# Fitting a helical minibinder to a DUF3168 protein

The surface this binder covers is an open face of β-sheet, bordered by loops and a short stretch of helix. Nonpolar and aromatic side chains run across it, with charged ones around them. It belongs to a DUF3168 domain-containing protein from Nitrosomonadaceae.

Target sequence: MSALSTRMNAIQAALAAMVPARIVTRSLKDFASRPLSELKEGIYTVLSASEGGYSHYLGGMTRDGEHRVLVVGQIAVAETSEPSATEDAEGLMIDEIKAFTRALPPELGSLTLTDWRQSQQLDHPYGWVTFDMTLREG

Starting binder, 64 residues: LILTLDERAARDSVNLYYSIFEMAAKGYHDDDDDDGLKMFIEEMYKKYLELKSAFEKRMEEARQ

A model of the two together, with the target as the first chain:
Amino acid sequence: MSALSTRMNAIQAALAAMVPARIVTRSLKDFASRPLSELKEGIYTVLSASEGGYSHYLGGMTRDGEHRVLVVGQIAVAETSEPSATEDAEGLMIDEIKAFTRALPPELGSLTLTDWRQSQQLDHPYGWVTFDMTLREG
Amino acid sequence: LILTLDERAARDSVNLYYSIFEMAAKGYHDDDDDDGLKMFIEEMYKKYLELKSAFEKRMEEARQ
Repeated sequence: MSALSTRMNAIQAALAAMVPARIVTRSLKDFASRPLSELKEGIYTVLSASEGGYSHYLGGMTRDGEHRVLVVGQIAVAETSEPSATEDAEGLMIDEIKAFTRALPPELGSLTLTDWRQSQQLDHPYGWVTFDMTLREG
Repeated sequence: LILTLDERAARDSVNLYYSIFEMAAKGYHDDDDDDGLKMFIEEMYKKYLELKSAFEKRMEEARQ
């Protein structure tokens, strides 16, 4: 198993432990490919995007790079609810991810949330949040 | 503006993949020498276009 796969599996496991009511996966799928029952529980998908910022000094590299990790939240609320219910459900996901960055096991390193975006109620009862994160190994 | 649940899910997927693409592409330059990120950005944009085209075709057929 690659070092990347080991790291991504560890991030997935750590998030799943913090949010046991959610489904946490590494496989990105569109909404049509997600069972409604799972969307109602809420789904996080953890993705590796890039790693960069390596430094090189005499005798080799002096630090690991910054690993850019994306998290995608997908949800559905009751069809009979107000469109603002999607925003409220997305807000719970935002709170959960903020808490996750503070509670990451130290052996995984330091995780910084740099940006997030929401679906903006356009497609009620479906919603999503995208999270942009940077991981530096300890 | 009146979409079925399946049509809403399809449009939601279009908007989601665009958001992933836009977020990944933020601050990216061709001279960053990061072929893995470039490939990821291109694949997300390709997927977005596929979903958008499929949605537009679905909407055209539904308006018969």

The binder's first helix stretches across this face, from target P125 and Y126, past F31 and W128, to R68 and D132. Its second helix adds L37 and F40 alongside. All structures and outcomes here come from comparing computed models, and none is measured. Each mutant is built on the reference, the best design so far, and judged against it.

## The middle of the sheet and its flanks

L16M/D34N is predicted to bind better than the starting design. Binder M16 keeps leucine's contacts with target V72, Q74 and W128, while loop position 34 only grazes target S50 and E51 before and after. Flexible methionine may settle more easily onto the sheet, or removing a charge near target E51 may help. This mutant becomes the reference.

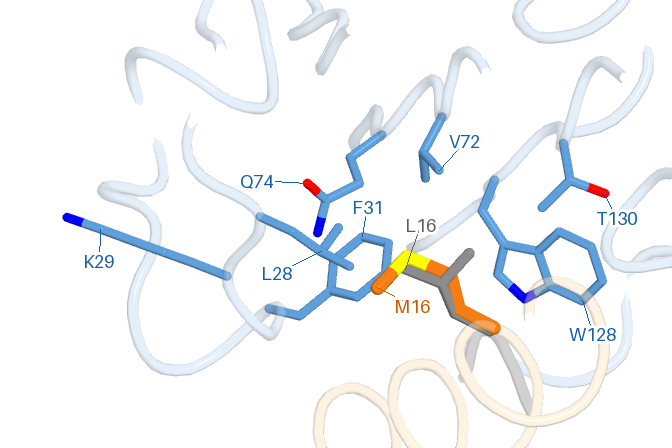
L16M near target V72, Q74 and W128, with the old side chain in gray, the new one in orange and target residues in blue. In every panel, a dashed line is a polar contact in that particular model; the discussion ignores those that don't recur across predictions.

With D12A/M23Y/F40Y, predicted binding is much weaker. Binder A12 removes a negative charge beside target D123, and Y23 adds hydrogen bonds to the backbone of target W116 and R117. However, binder A24 loses its backbone hydrogen bond to target R68, and Y40 leaves target L47 and L70. The larger side chains may disturb how the helices sit.

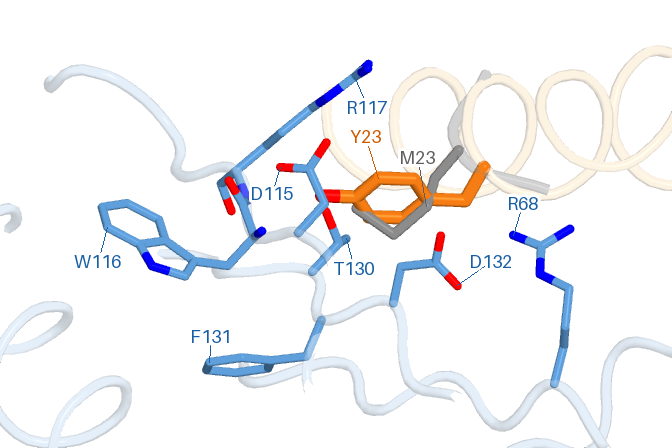
M23Y among target R68, W116, R117 and D132.

R8S/E22Q/L37F is expected to hurt considerably. Binder S8 lacks arginine's hydrogen bond to the backbone of target H124, and Q22 trades a salt bridge with target R117 for a hydrogen bond. F37 meets target A49 and S50 just as leucine does, so the lost polar interactions are plausible causes.

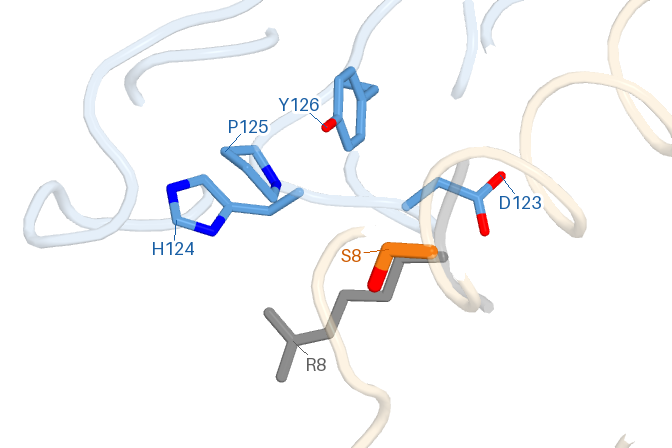
R8S beside target H124, P125 and Y126.

M23V/N34S is predicted to diminish binding sharply. Valine, short and branched, gives up methionine's contacts with target D115, W116 and F131, while binder position 34 stays at the fringe. This suggests that reach matters at position 23.

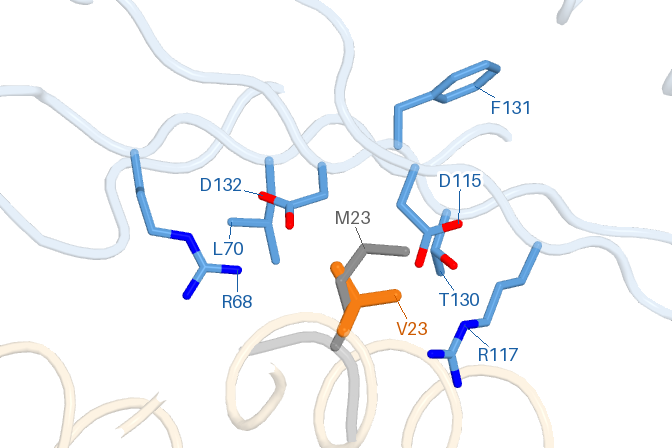
M23V near target D115, R117, T130 and F131.

## The rim of the interface

L5T/L37T is computed to be strongly unfavorable. Binder T5 hydrogen-bonds to target E79 and touches Y126 instead of P125, while T37 keeps target S50 but loses A49. The new polar contact may be poor compensation for the nonpolar surface of the leucines.

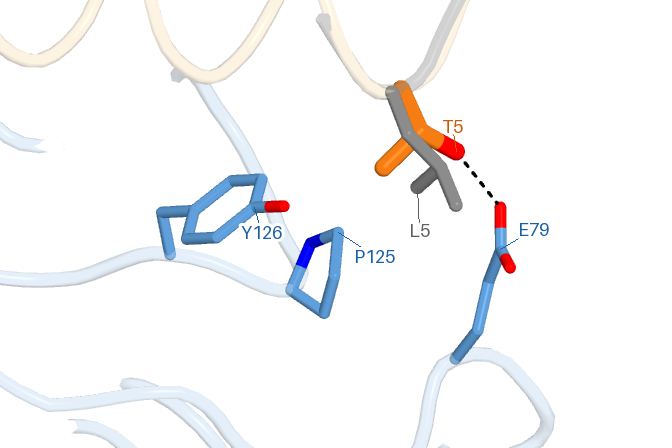
L5T with target E79, P125 and Y126.

R8Q/F40Y is predicted to bind far worse. Glutamine stays against target Y126 but drops the hydrogen bond to the H124 backbone. Binder Y40 loses target L47, possibly because its hydroxyl is awkward on a nonpolar patch.

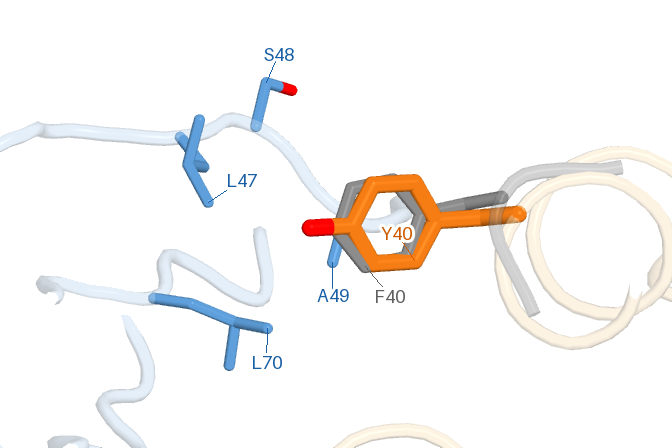
F40Y beside target L47, A49 and L70.

For L5E/E22A, predicted binding is much weaker. Binder E5 replaces leucine's packing against target E79 and P125 with a likely repulsion from E79. Farther along the helix, A22 cannot form the salt bridge to target R117.

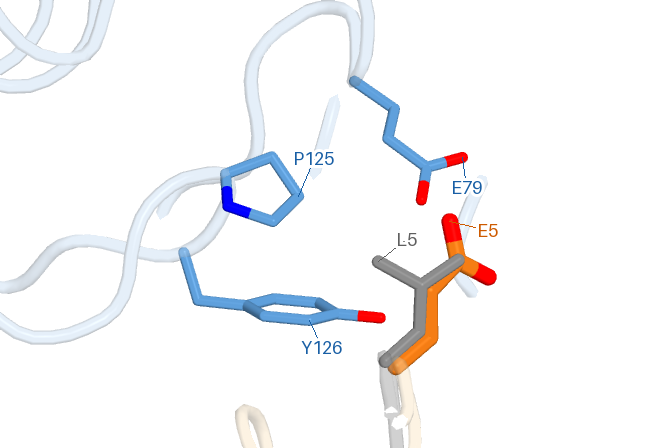
L5E near target E79, P125 and Y126.

## Around the target's D123 loop

R11Y/N15M is expected to hurt substantially. Tyrosine still rests against target D123 but has no charge to pair with it. Binder M15 makes closer contact with target W128 than asparagine does, apparently too little to offset the losses, which include binder D12's backbone hydrogen bond to that tryptophan.

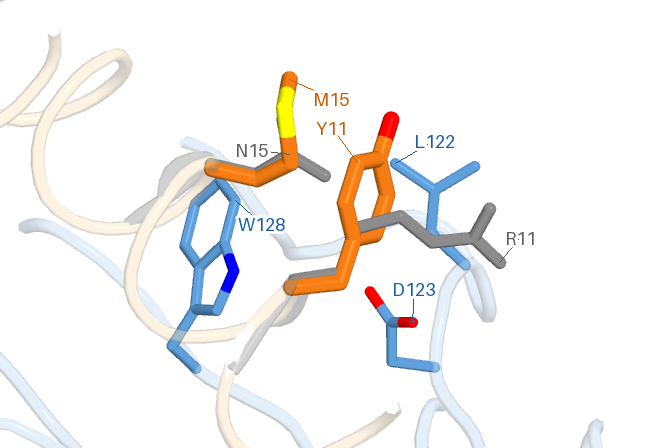
R11Y and N15M with target L122, D123 and W128.

R11K/D12A/M59I is predicted to boost binding. Binder K11 keeps the salt bridge to target D123 and hydrogen-bonds to the L122 backbone. A12 still nestles against target F31, D123 and Y126, shedding both a hydrogen bond to W128 and the like charge beside D123. Binder R8 also gains a salt bridge to target E79, while position 59 remains off the interface.

Relief of charge repulsion is a reasonable explanation, though D12A also appears in the unfavorable D12A/M23Y/F40Y and is never tested alone. All three substitutions join L16M/D34N in the new reference.

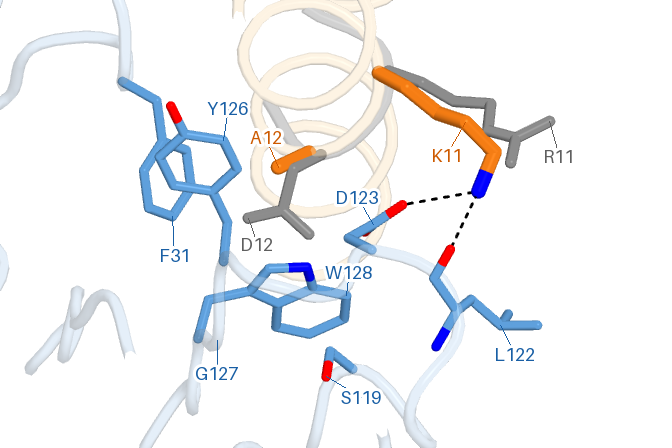
D12A and R11K among target F31, L122, D123 and Y126.

R8N/I20L/L37N is predicted to bind worse than this reference. Binder N8 keeps the hydrogen bond to target H124 but forfeits the salt bridge with E79. L20 adds target T130 to its contacts with L28 and V72, whereas binder N37 loses target A49.

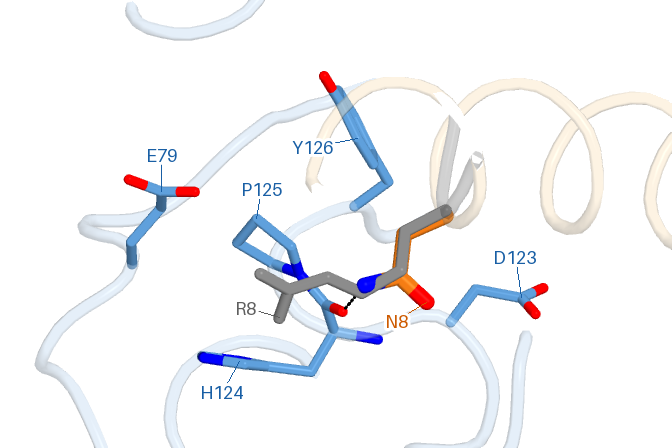
R8N near target E79, H124, P125 and Y126.

## Across the strands

A12P/M23L/L37Y is computed to be highly unfavorable. Proline retains alanine's contacts but may distort the helix, which would fit binder L5 and R8 losing interactions nearby. L23 no longer reaches target L70, W116 or F131. A new hydrogen bond from binder Y37 to target R68 does not rescue the mutant.

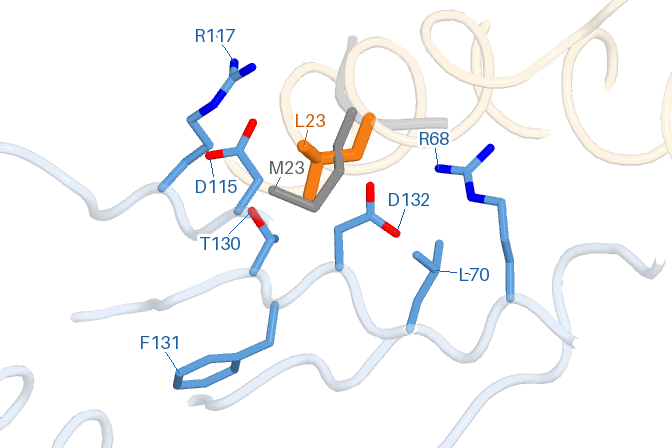
M23L among target L70, D115, T130 and F131.

M16E/G36A is predicted to diminish binding. Binder E16 keeps methionine's neighbors and even hydrogen-bonds to target Q74, while position 36 only brushes target A49 either way. The contacts alone do not explain the result, but stripping water from a carboxylate beside target F31, V72 and W128 is probably costly.

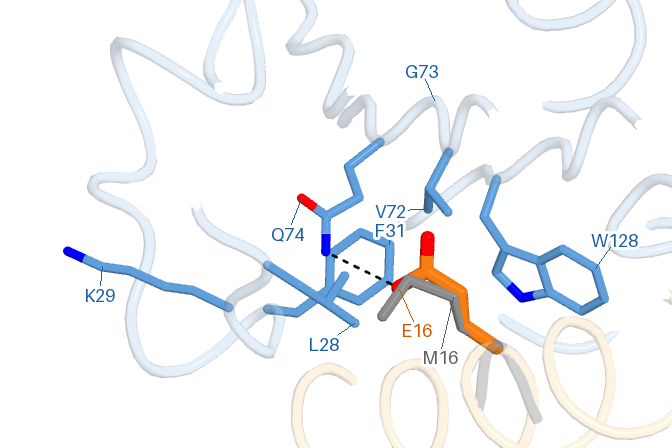
M16E with target F31, V72, Q74 and W128.

With A24Q/L51N, predicted binding is far weaker. Binder position 24 loses its backbone hydrogen bond to target R68, and position 51 loses a marginal contact with target D30. A small side chain at 24 may be what lets the end of the helix approach the sheet.

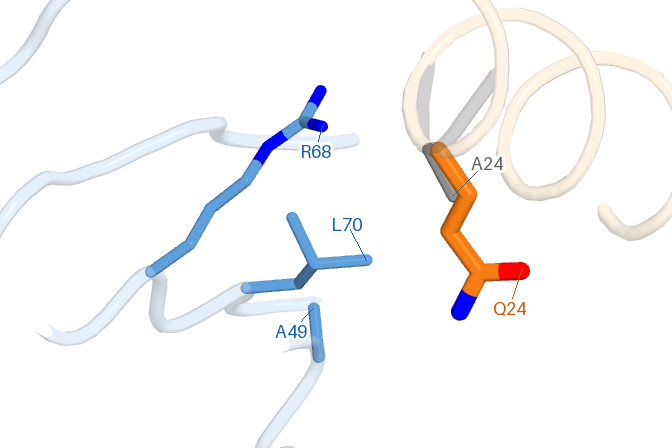
A24Q near target A49, R68 and L70.

R8Y/M23F/A24R is expected to hurt greatly. Binder Y8 lies against target P125 and Y126 without arginine's polar links, and F23 retains only target L70 and D132. Binder positions 23 and 24 both lose their backbone hydrogen bonds to target R68, with R24 making no lasting contact at all.

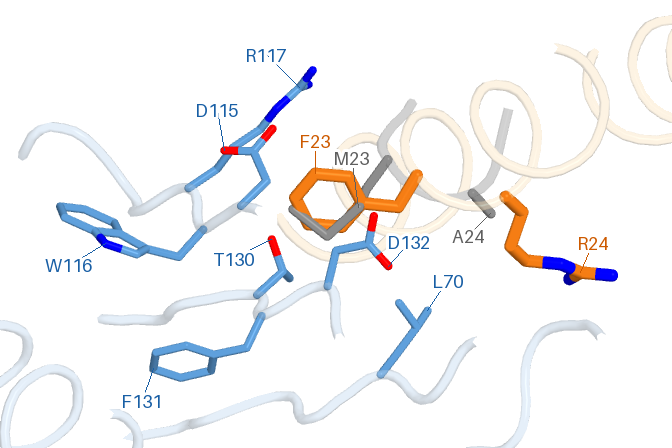
M23F and A24R with target L70, R117, T130 and D132.

## The aromatic cluster and the target's L70 patch

R8W/A9V is predicted to bind much worse. Binder V9 adds contacts with target F31 and A32. W8 touches target D123 and Y126 but loses the salt bridge to E79 and the hydrogen bond to H124. Extra bulk seems no replacement for those interactions.

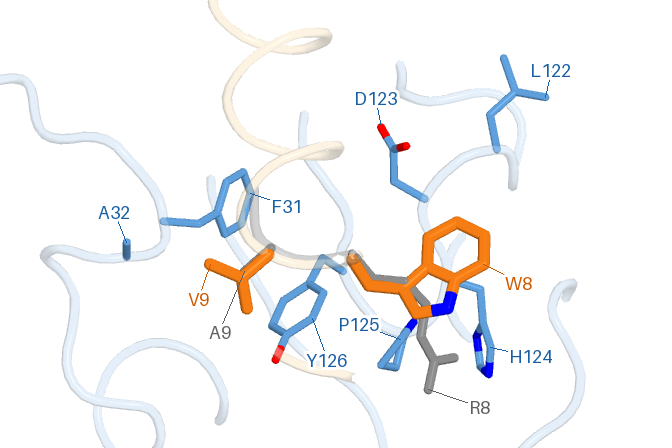
R8W and A9V beside target F31, A32, D123 and Y126.

L5F/F40L is computed to be very unfavorable. Binder F5 shifts from target P125 to target L36, and binder R8 loses its hydrogen bond to target H124. L40 touches target A49 instead of L70. Both positions remain hydrophobic, so shape probably matters too.

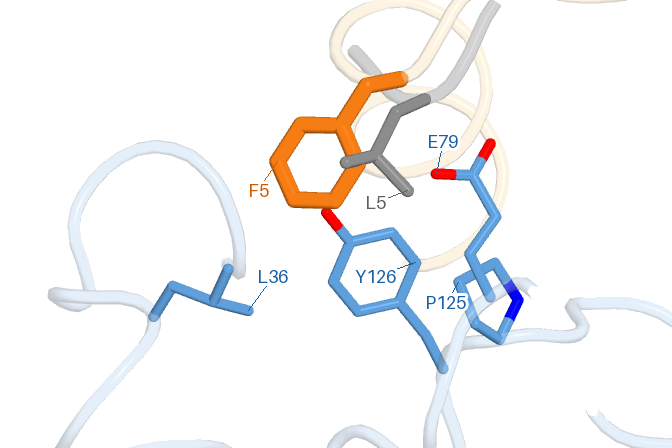
L5F near target L36, P125 and Y126.

A12D/F40L is predicted to diminish binding markedly. Aspartate hydrogen-bonds to target W128 but restores the like charge beside D123, and binder R8 loses its salt bridge to target E79. L40 again fails to reach target L70.

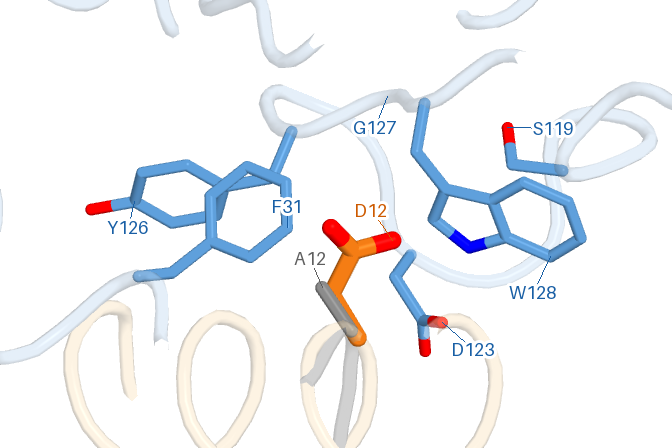
A12D among target F31, D123, Y126 and W128.

For A12K/I20R/L51A, predicted binding is far weaker. The binder cannot be placed reliably on the target, so its new contacts are unknown. In the reference, A12 sits against target F31 and Y126, I20 against target L28 and V72, and L51 only skims target D30. Long, charged side chains may not fit the first two sites.

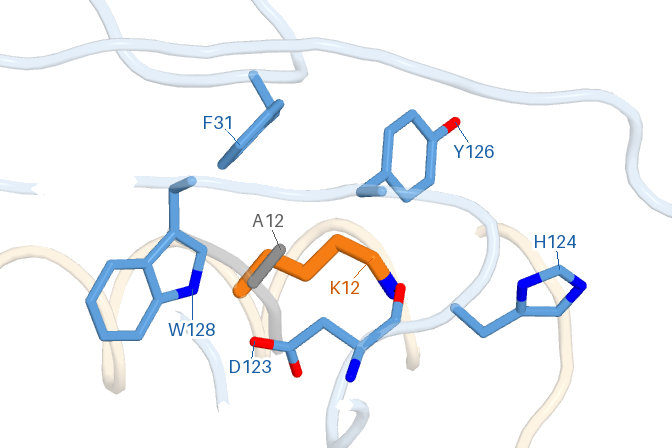
A12K with target F31, D123 and Y126.

L5A/M16L/F40D is expected to hurt severely. Binder L16 has the same neighbors as methionine, but A5 scarcely reaches target Y126 and D40 loses touch with the target. Binder R8 also drops its hydrogen bond to target H124. Lost packing at binder positions 5 and 40 is a likely contributor.

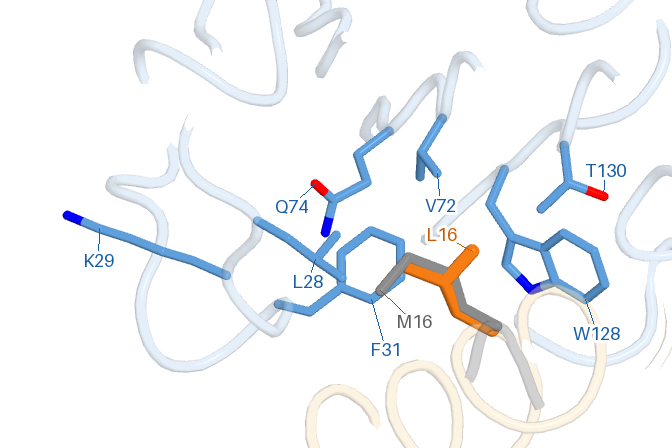
M16L beside target F31, V72, Q74 and W128.

## The interface as a whole

The best design carries R11K/D12A/L16M/D34N/M59I and is predicted to bind far better than the start, with a confidently modelled interface.

Final sequence: LILTLDERAAKASVNMYYSIFEMAAKGYHDDDDNDGLKMFIEEMYKKYLELKSAFEKRIEEARQ

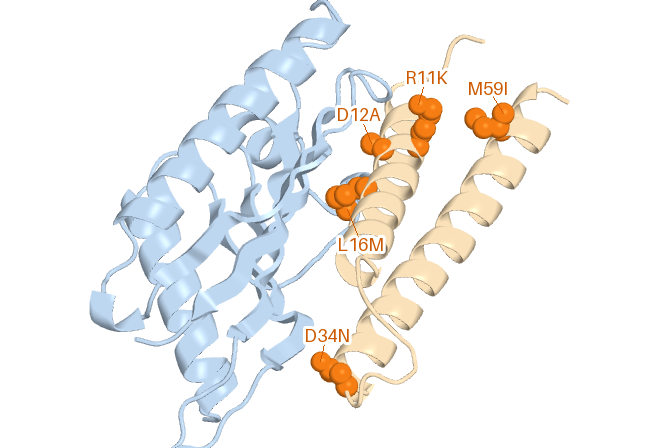
The final complex, with the target in pale blue, the binder in pale orange and side chains that differ from the start as orange spheres.

Every mutant combines substitutions, so preferences at single positions are inferences. Along the binder's first helix, the predictions favor charges that complement the target: R8 for target E79 and the H124 backbone, a positive residue at 11 for target D123, and E22 for target R117. Binder K26, never varied, pairs with target D115 and D132.

For packing, they favor methionine at binder positions 16 and 23, isoleucine at 20, and small alanines at 12 and 24, where the helix runs close to the target. Leucines at binder positions 5 and 37 and phenylalanine at 40 cover the rim.

The predictions argue against placing acids beside target E79 or D123, putting charges at binder positions 16, 20 or 40, and replacing binder M23 with a branched or aromatic side chain. An added hydrogen bond is not enough in the mutants that also give up salt bridges or well-fitted nonpolar contacts.